# Nanobody recognition of a DUF2795 domain-containing protein

The target is a DUF2795 domain-containing protein from unclassified Chloroflexota.

Target sequence: MPLALRQAVQEMQANASAREFLETLDYPVSKPDILANAGEASLADSVQEALTKLPDREYESPEDVAEGLKTVA

Starting nanobody, numbered sequentially along the chain: QVQLVESGGGLVQAGGSLTLSCVASGRPVDLKTTGWFRQAPGKEREFVAAITSSDGTTNYADSVKGRFTISRDDAKNTVYLQMNSLKPEETAVYYCAARGIIVVYFTVASAKYWGQGTQVTVSS

The predicted pose of the binder on its target:
């Protein structure tokens, strides 16, 4: 498997796991609670690091968290 | 839907002990945060203790540290509150509460499921 394809598959698996994790949370949920629950999940290091950068607020949905992640580029 | 049922309340003399139980049933059955709150007459409901199911981390209100112990029996879906050295000011209705996720600071606002409450009366 070419290196570029392996990297794309790993990113897709990380994103799918991140989406599954976010769907398991009870909303609304605060940043500290997201981080505590992420520590129990088997998330890629890049996903966990991105979550640490979220704005410190309550989130209303998985889509709201995803939007928050975009704001910390 | 999750149901929480408290038991073990009653009348006890100051300095005495009681054990409260909270049995969970329904869905979801894995409540990652469970705890106890209490409400004395004319006062707001206040946090007493909480436990997480994942690592067993416990937290206590300062007023009960060293006297109260929260514990969990996963096989019975039950959370216990052992209350020792009880004081008359601890007379209150005690409520079991839970949330389906880990909650760092468990508050009345962050709790999602509530039991009916059990009366604890500590006589002087």
């Amino acid at each position: 498997m070419p290196l570029a394809l392996r990297q794309a598959v790993q990113e897709m698996q990380a994103n799918a796991s991140a989406r599954e994790f976010l769907e398991t949370l009870d909303y609304p949920v605060s940043k500290p609670d997201i981080l505590a629950n992420a520590g129990e999940a088997s998330l890629a290091d890049s996903v966990q690091e991105a979550l640490t950068k979220l704005p410190d607020r309550e989130y209303e949905s998985p889509e709201d968290v995803a939007e928050g992640l975009k704001t910390v580029a | 839907q999750v149901q929480l049922v408290e038991s073990g309340g009653g009348l006890v003399q100051a300095g005495g002990s009681l054990t409260l139980s909270c049995v969970a049933s329904g869905r979801p059955v894995d409540l990652k945060t469970t705890g106890w709150f209490r409400q004395a007459p004319g006062k707001e409901r206040e946090f007493v203790a909480a436990i997480t199911s994942s690592d067993g981390t416990t937290n206590y209100a300062d007023s009960v540290k060293g006297r109260f112990t929260i514990s969990r029996d996963d096989a019975k879906n039950t959370v216990y509150l052992q209350m020792n050295s009880l004081k008359p000011e601890e007379t209150a209705v005690y409520y079991c509460a839970a949330r389906g996720i880990i909650v760092v600071y468990f508050t009345v606002a962050s709790a999602k499921y509530w039991g009916q409450g059990t009366q604890v009366t500590v006589s002087s």

Every structure and binding outcome described here was computed, not measured.

## 1. Arg99

Tyrosine in place of the nanobody's Arg99, in CDR3, was predicted to be very harmful. The arginine had formed a salt bridge with target Asp26 and hydrogen-bonded to the backbone of Asp26 and Pro28. Tyrosine lacks the charge and branched hydrogen-bonding tip that probably suited this loop, and the variant found no reliable pose. The starting design remained the current lead.

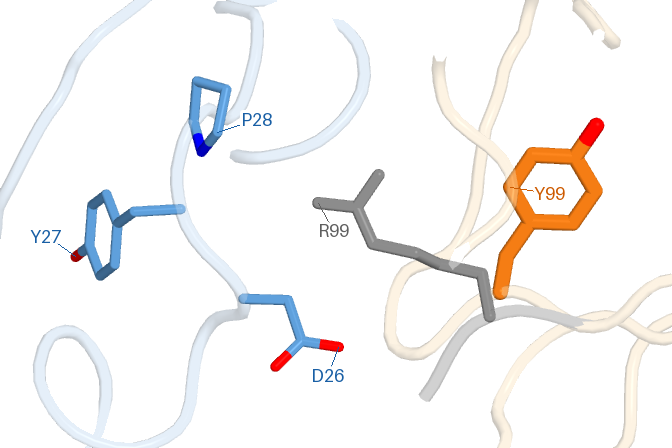
Tyrosine in place of Arg99, overlaid on the earlier pose near target Asp26, Tyr27 and Pro28, with the old side chain gray, the new one orange and target residues blue. Each close-up shows one of several predicted models, with close polar atoms joined by dashes; the text goes by what most predictions agree on, which may be fewer bonds.

## 2. Ser110

Threonine in place of Ser110, in CDR3, was predicted to be harmless but no improvement. Neither residue touched the target consistently. Nanobody Arg99 gained packing against target Asp26 without evident benefit, and the mutation was not kept.

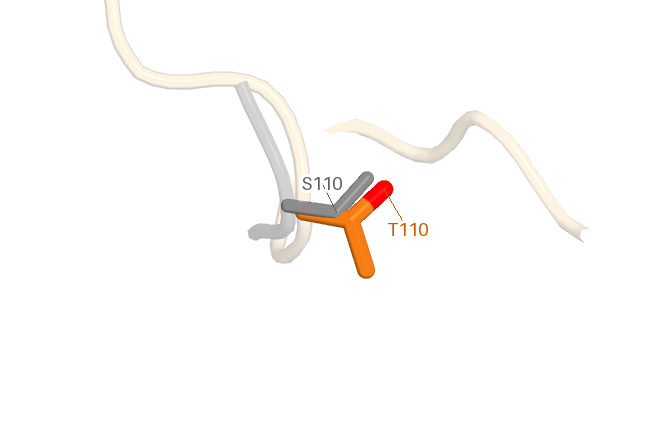
Threonine in place of Ser110, with no target residue close enough to draw.

## 3. Ile101 and Ile102

With valine in place of both Ile101 and Ile102 in CDR3, the nanobody was predicted to bind far more weakly. Ile101 had rested against target Leu25, Asp26 and Val29. Ile102 had lain along helical Ala36, Asn37 and Glu40, its backbone hydrogen-bonded to Asn37. Valine is one carbon shorter, so lost packing may explain why no dependable pose emerged. The pair was discarded.

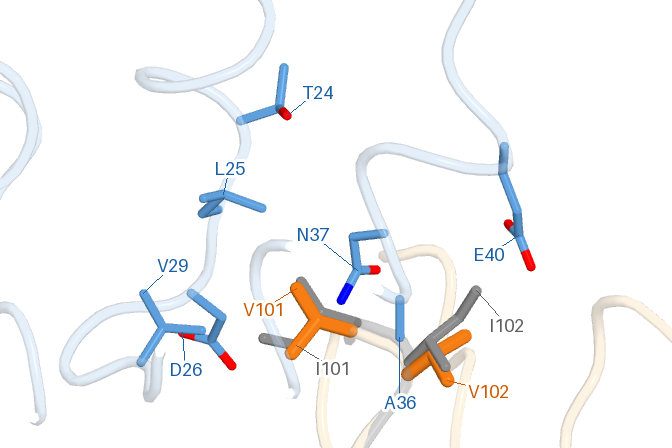
Valines in place of Ile101 and Ile102, with target Leu25, Asp26, Val29, Ala36, Asn37 and Glu40.

## 4. Gly100

Leucine in place of Gly100, in CDR3, was expected neither to help nor to hurt. Glycine had only grazed target Asp26, whereas leucine packed against it. There was evidently room for a side chain, but a hydrocarbon offers little to a carboxylate. The current lead stood.

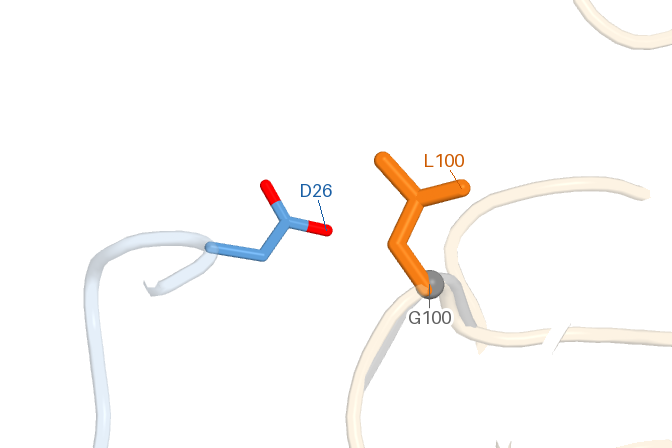
Leucine in place of Gly100, beside target Asp26.

## 5. Val103

Proline in place of Val103, in CDR3, was expected to hurt badly. Valine had leaned against target Asp33, while the variant could not be placed with confidence. Proline restricts the backbone and may have disturbed the flanking nanobody residues, whose main chain hydrogen-bonded to target Asn37 and Asp33. Valine stayed.

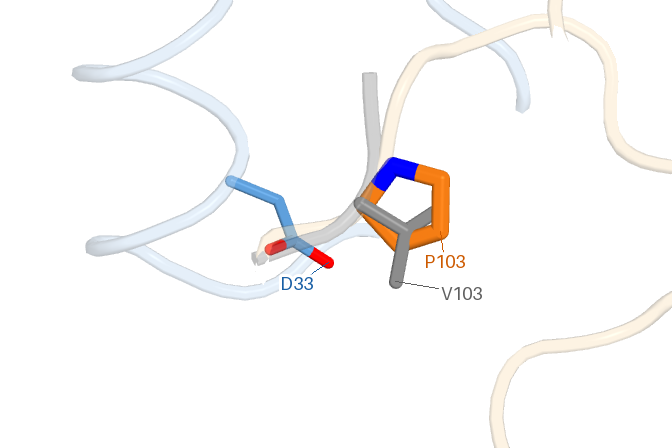
Proline in place of Val103, with target Asp33.

## 6. Ser54 and Ile102

A variant with arginine in place of Ser54 (CDR2) and alanine in place of Ile102 was predicted to bind much more weakly. Serine had just brushed target Glu40, which arginine could in principle pair with, but no convincing pose appeared. Alanine removed most of the side chain that had covered the target helix, a plausible cause, though the arginine may also have contributed. Both were dropped.

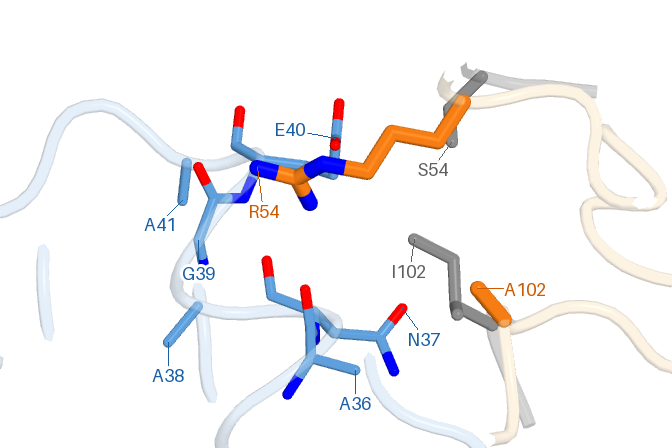
Arginine in place of Ser54 and alanine in place of Ile102, overlaid on the earlier pose along target Ala36 to Ala41.

## 7. Ile101 and Val103

Arginine in place of Ile101, together with lysine in place of Val103, was predicted to be severely harmful. Although the original residues touched target Asp26 and Asp33, they did so by packing, and Ile101 also met nonpolar Leu25 and Val29. The pose became uncertain, suggesting that long, charged side chains could not replace this close fit. Neither mutation was retained.

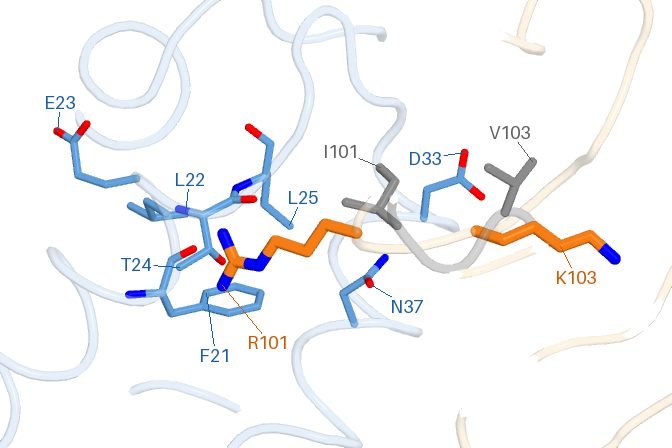
Arginine in place of Ile101 and lysine in place of Val103, overlaid on the earlier pose near target Phe21 to Leu25, Asp33 and Asn37.

## 8. Gly100

With serine in place of Gly100, the nanobody was predicted to bind more tightly. A glancing contact with target Asp26 became a hydrogen bond. Since leucine had packed here without benefit, the gain probably came from giving the carboxylate a polar partner. This variant became the current lead.

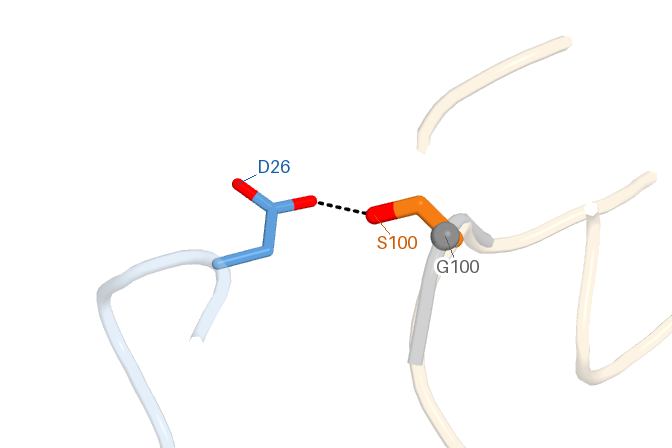
Serine in place of Gly100, beside target Asp26.

## 9. Asp55

Serine in place of Asp55, in CDR2, was expected to help. Aspartate had made no persistent contact, and serine only skimmed target Glu40. So light a touch explains little, but removing a negative charge near the glutamate may have eased repulsion. Ser55 joined Ser100 in the current lead.

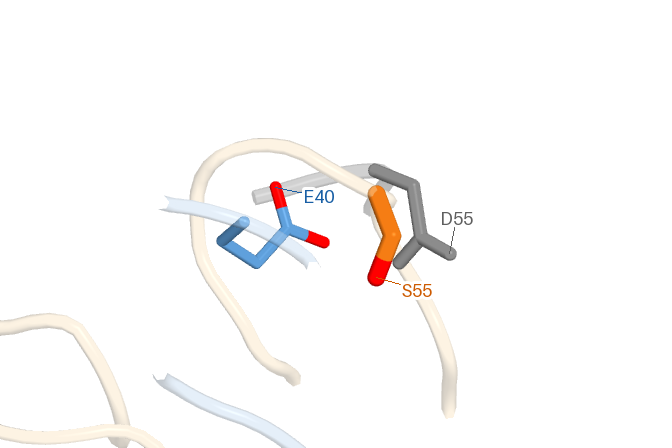
Serine in place of Asp55, near target Glu40.

## 10. Thr52 and Lys112

Isoleucine in place of Thr52 (CDR2), combined with arginine in place of Lys112 (CDR3), was predicted to be helpful. Position 52 had no stable target contact before or after, and arginine preserved the lysine's salt bridge to target Asp26. Its broader charged group might suit the carboxylate better, but the contacts did not reveal which mutation mattered. Both entered the current lead.

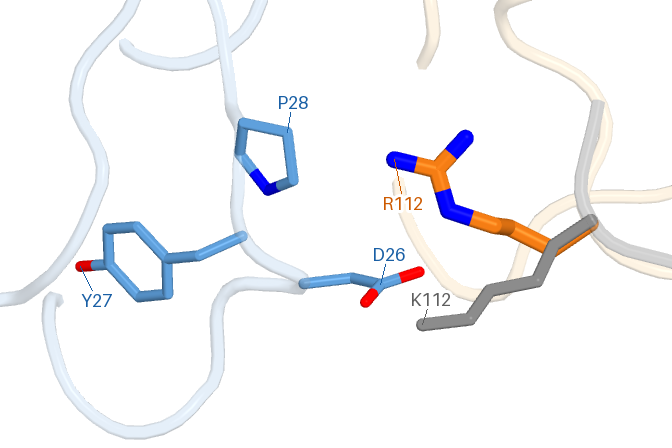
Arginine in place of Lys112, with target Asp26, Tyr27 and Pro28.

## 11. Lys32

Threonine in place of the nanobody's Lys32, in CDR1, was expected to hurt. Lysine had lightly touched target Asn37, and the shorter threonine made no lasting contact. Losing a positive charge near an acidic surface may also have mattered. Lysine was retained.

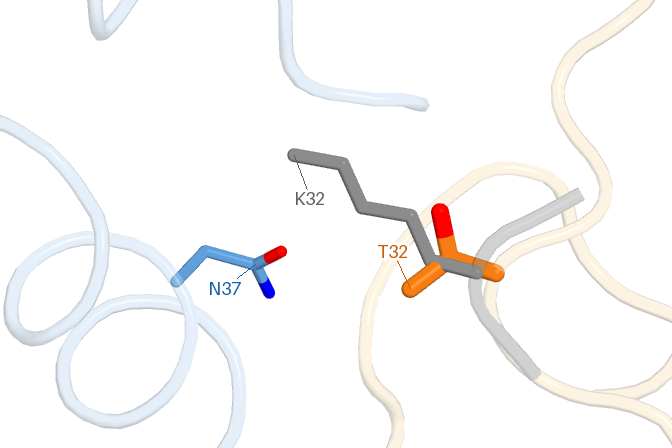
Threonine in place of Lys32, near target Asn37.

## 12. Ile101 and Ile102

Much weaker binding was predicted for serine in place of Ile101 together with glutamate in place of Ile102. The isoleucines' packing against the target loop and helix gave way to an unresolved pose. Serine offers little nonpolar surface to target Leu25 and Val29, and glutamate could be repelled by target Glu40. Either might have been responsible, and the current lead was unchanged.

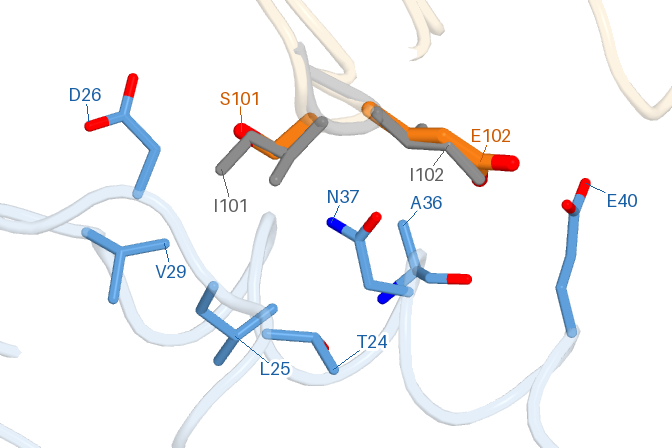
Serine in place of Ile101 and glutamate in place of Ile102, overlaid on the earlier pose near target Leu25, Val29, Ala36, Asn37 and Glu40.

## 13. Lys32

Tyrosine in place of Lys32 was predicted to be strongly harmful. Like threonine, it lost the faint contact with target Asn37 and removed a positive charge. The contacts did not explain the larger penalty, though the bulky ring may have unsettled the nanobody's own loops. The mutation was set aside.

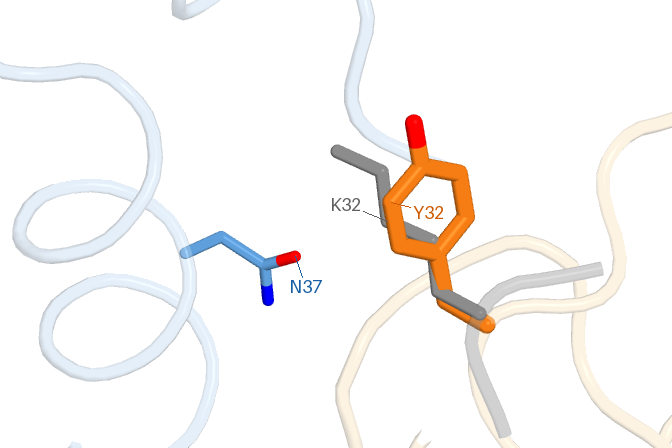
Tyrosine in place of Lys32, near target Asn37.

## 14. Ile102

With only valine in place of Ile102, the nanobody was predicted to bind more weakly. Valine kept the packing against target Ala36 and Asn37 and the backbone hydrogen bond to Asn37, but no longer reached Glu40. Isoleucine's extra carbon therefore seemed to matter for spanning the helix, and it stayed in the current lead.

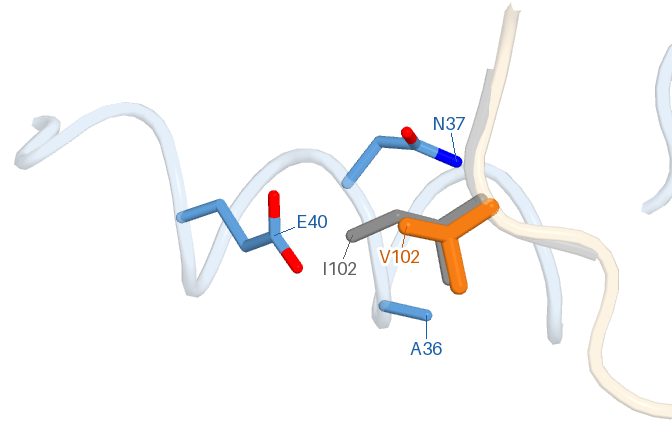
Valine in place of Ile102, with target Ala36, Asn37 and Glu40.

## 15. Ile101 and Val104

Valine in place of Ile101, paired with isoleucine in place of Val104 in CDR3, was expected to hurt greatly. Val101 still met target Leu25 and Asp26 but lost Val29. Ile104 kept the valine's packing on target Pro32 and backbone hydrogen bond to Asp33, and added contact with Ala36. Lost packing at Val29 was a plausible cause, although crowding at position 104 could not be excluded. Neither was carried forward.

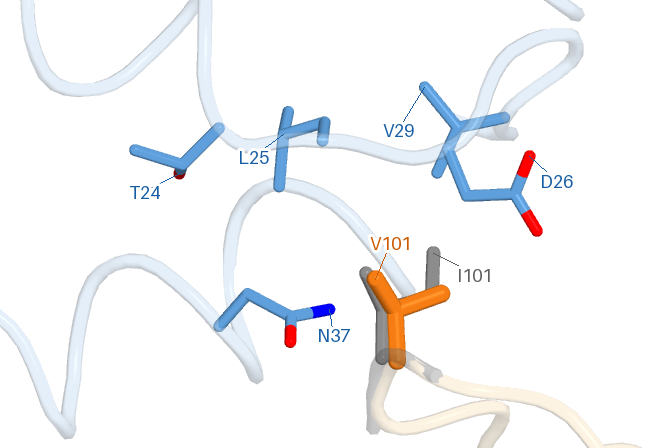
Valine in place of Ile101, with target Thr24, Leu25, Asp26, Val29 and Asn37.

## 16. Ile102 and Val103

Arginine in place of Ile102, alongside asparagine in place of Val103, was predicted to be highly harmful. The original pair had packed along target Asp33, Ala36, Asn37 and Glu40. Polar replacements might have bonded to these residues, yet no trustworthy pose resulted, again suggesting that shape mattered more here than charge pairing. The current lead stood.

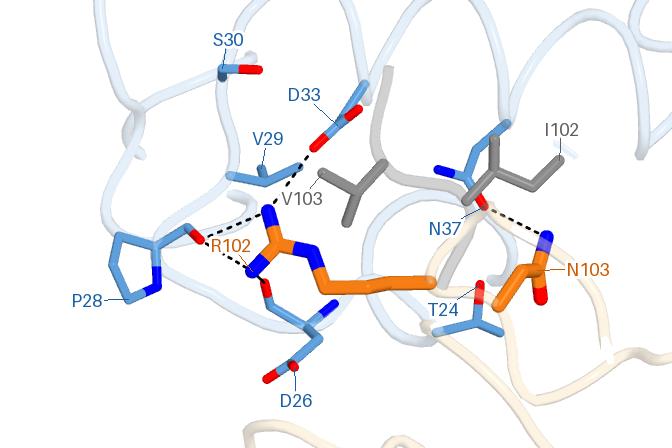
Arginine in place of Ile102 and asparagine in place of Val103, with target Asp26, Val29, Asp33 and Asn37.

## The final design and what the target favors

The best design was variant 10, carrying Ile52, Ser55, Ser100 and Arg112. It was predicted to bind far more tightly than the starting nanobody, with a confidently modelled interface.

Final sequence: QVQLVESGGGLVQAGGSLTLSCVASGRPVDLKTTGWFRQAPGKEREFVAAIISSSGTTNYADSVKGRFTISRDDAKNTVYLQMNSLKPEETAVYYCAARSIIVVYFTVASARYWGQGTQVTVSS

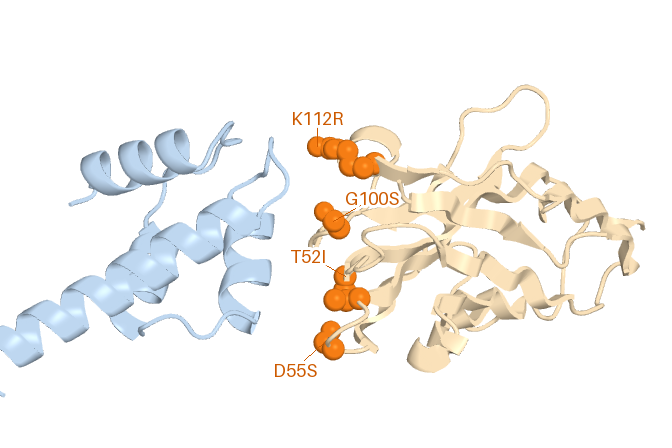
The final complex, with the target pale blue, the nanobody pale orange and side chains that differ from the start as orange spheres.

The predictions favor a branched, nonpolar CDR3 core. Nanobody Ile101 covers target Leu25, Asp26 and Val29, while Ile102 spans Ala36, Asn37 and Glu40. Val103 rests on target Asp33 and Val104 on Pro32, and backbone hydrogen bonds from positions 102 and 104 secure the strip to the helix.

Around this core, they favor positive or small polar side chains. Nanobody Arg99 and Arg112 form salt bridges with target Asp26, and Arg99 also hydrogen-bonds to that loop's backbone. Serine is preferred at 100, although its hydrogen bond was not among the final model's listed contacts. Near target Glu40, nanobody Ser54 supplies a hydrogen bond, and serine is preferred to aspartate at 55.

The predictions argue against replacing nanobody Arg99 or Lys32, shortening Ile102, or putting proline at 103. Every variant that shortened Ile101 or brought polar or charged residues into positions 101 to 103 also fared badly, though each carried a second mutation.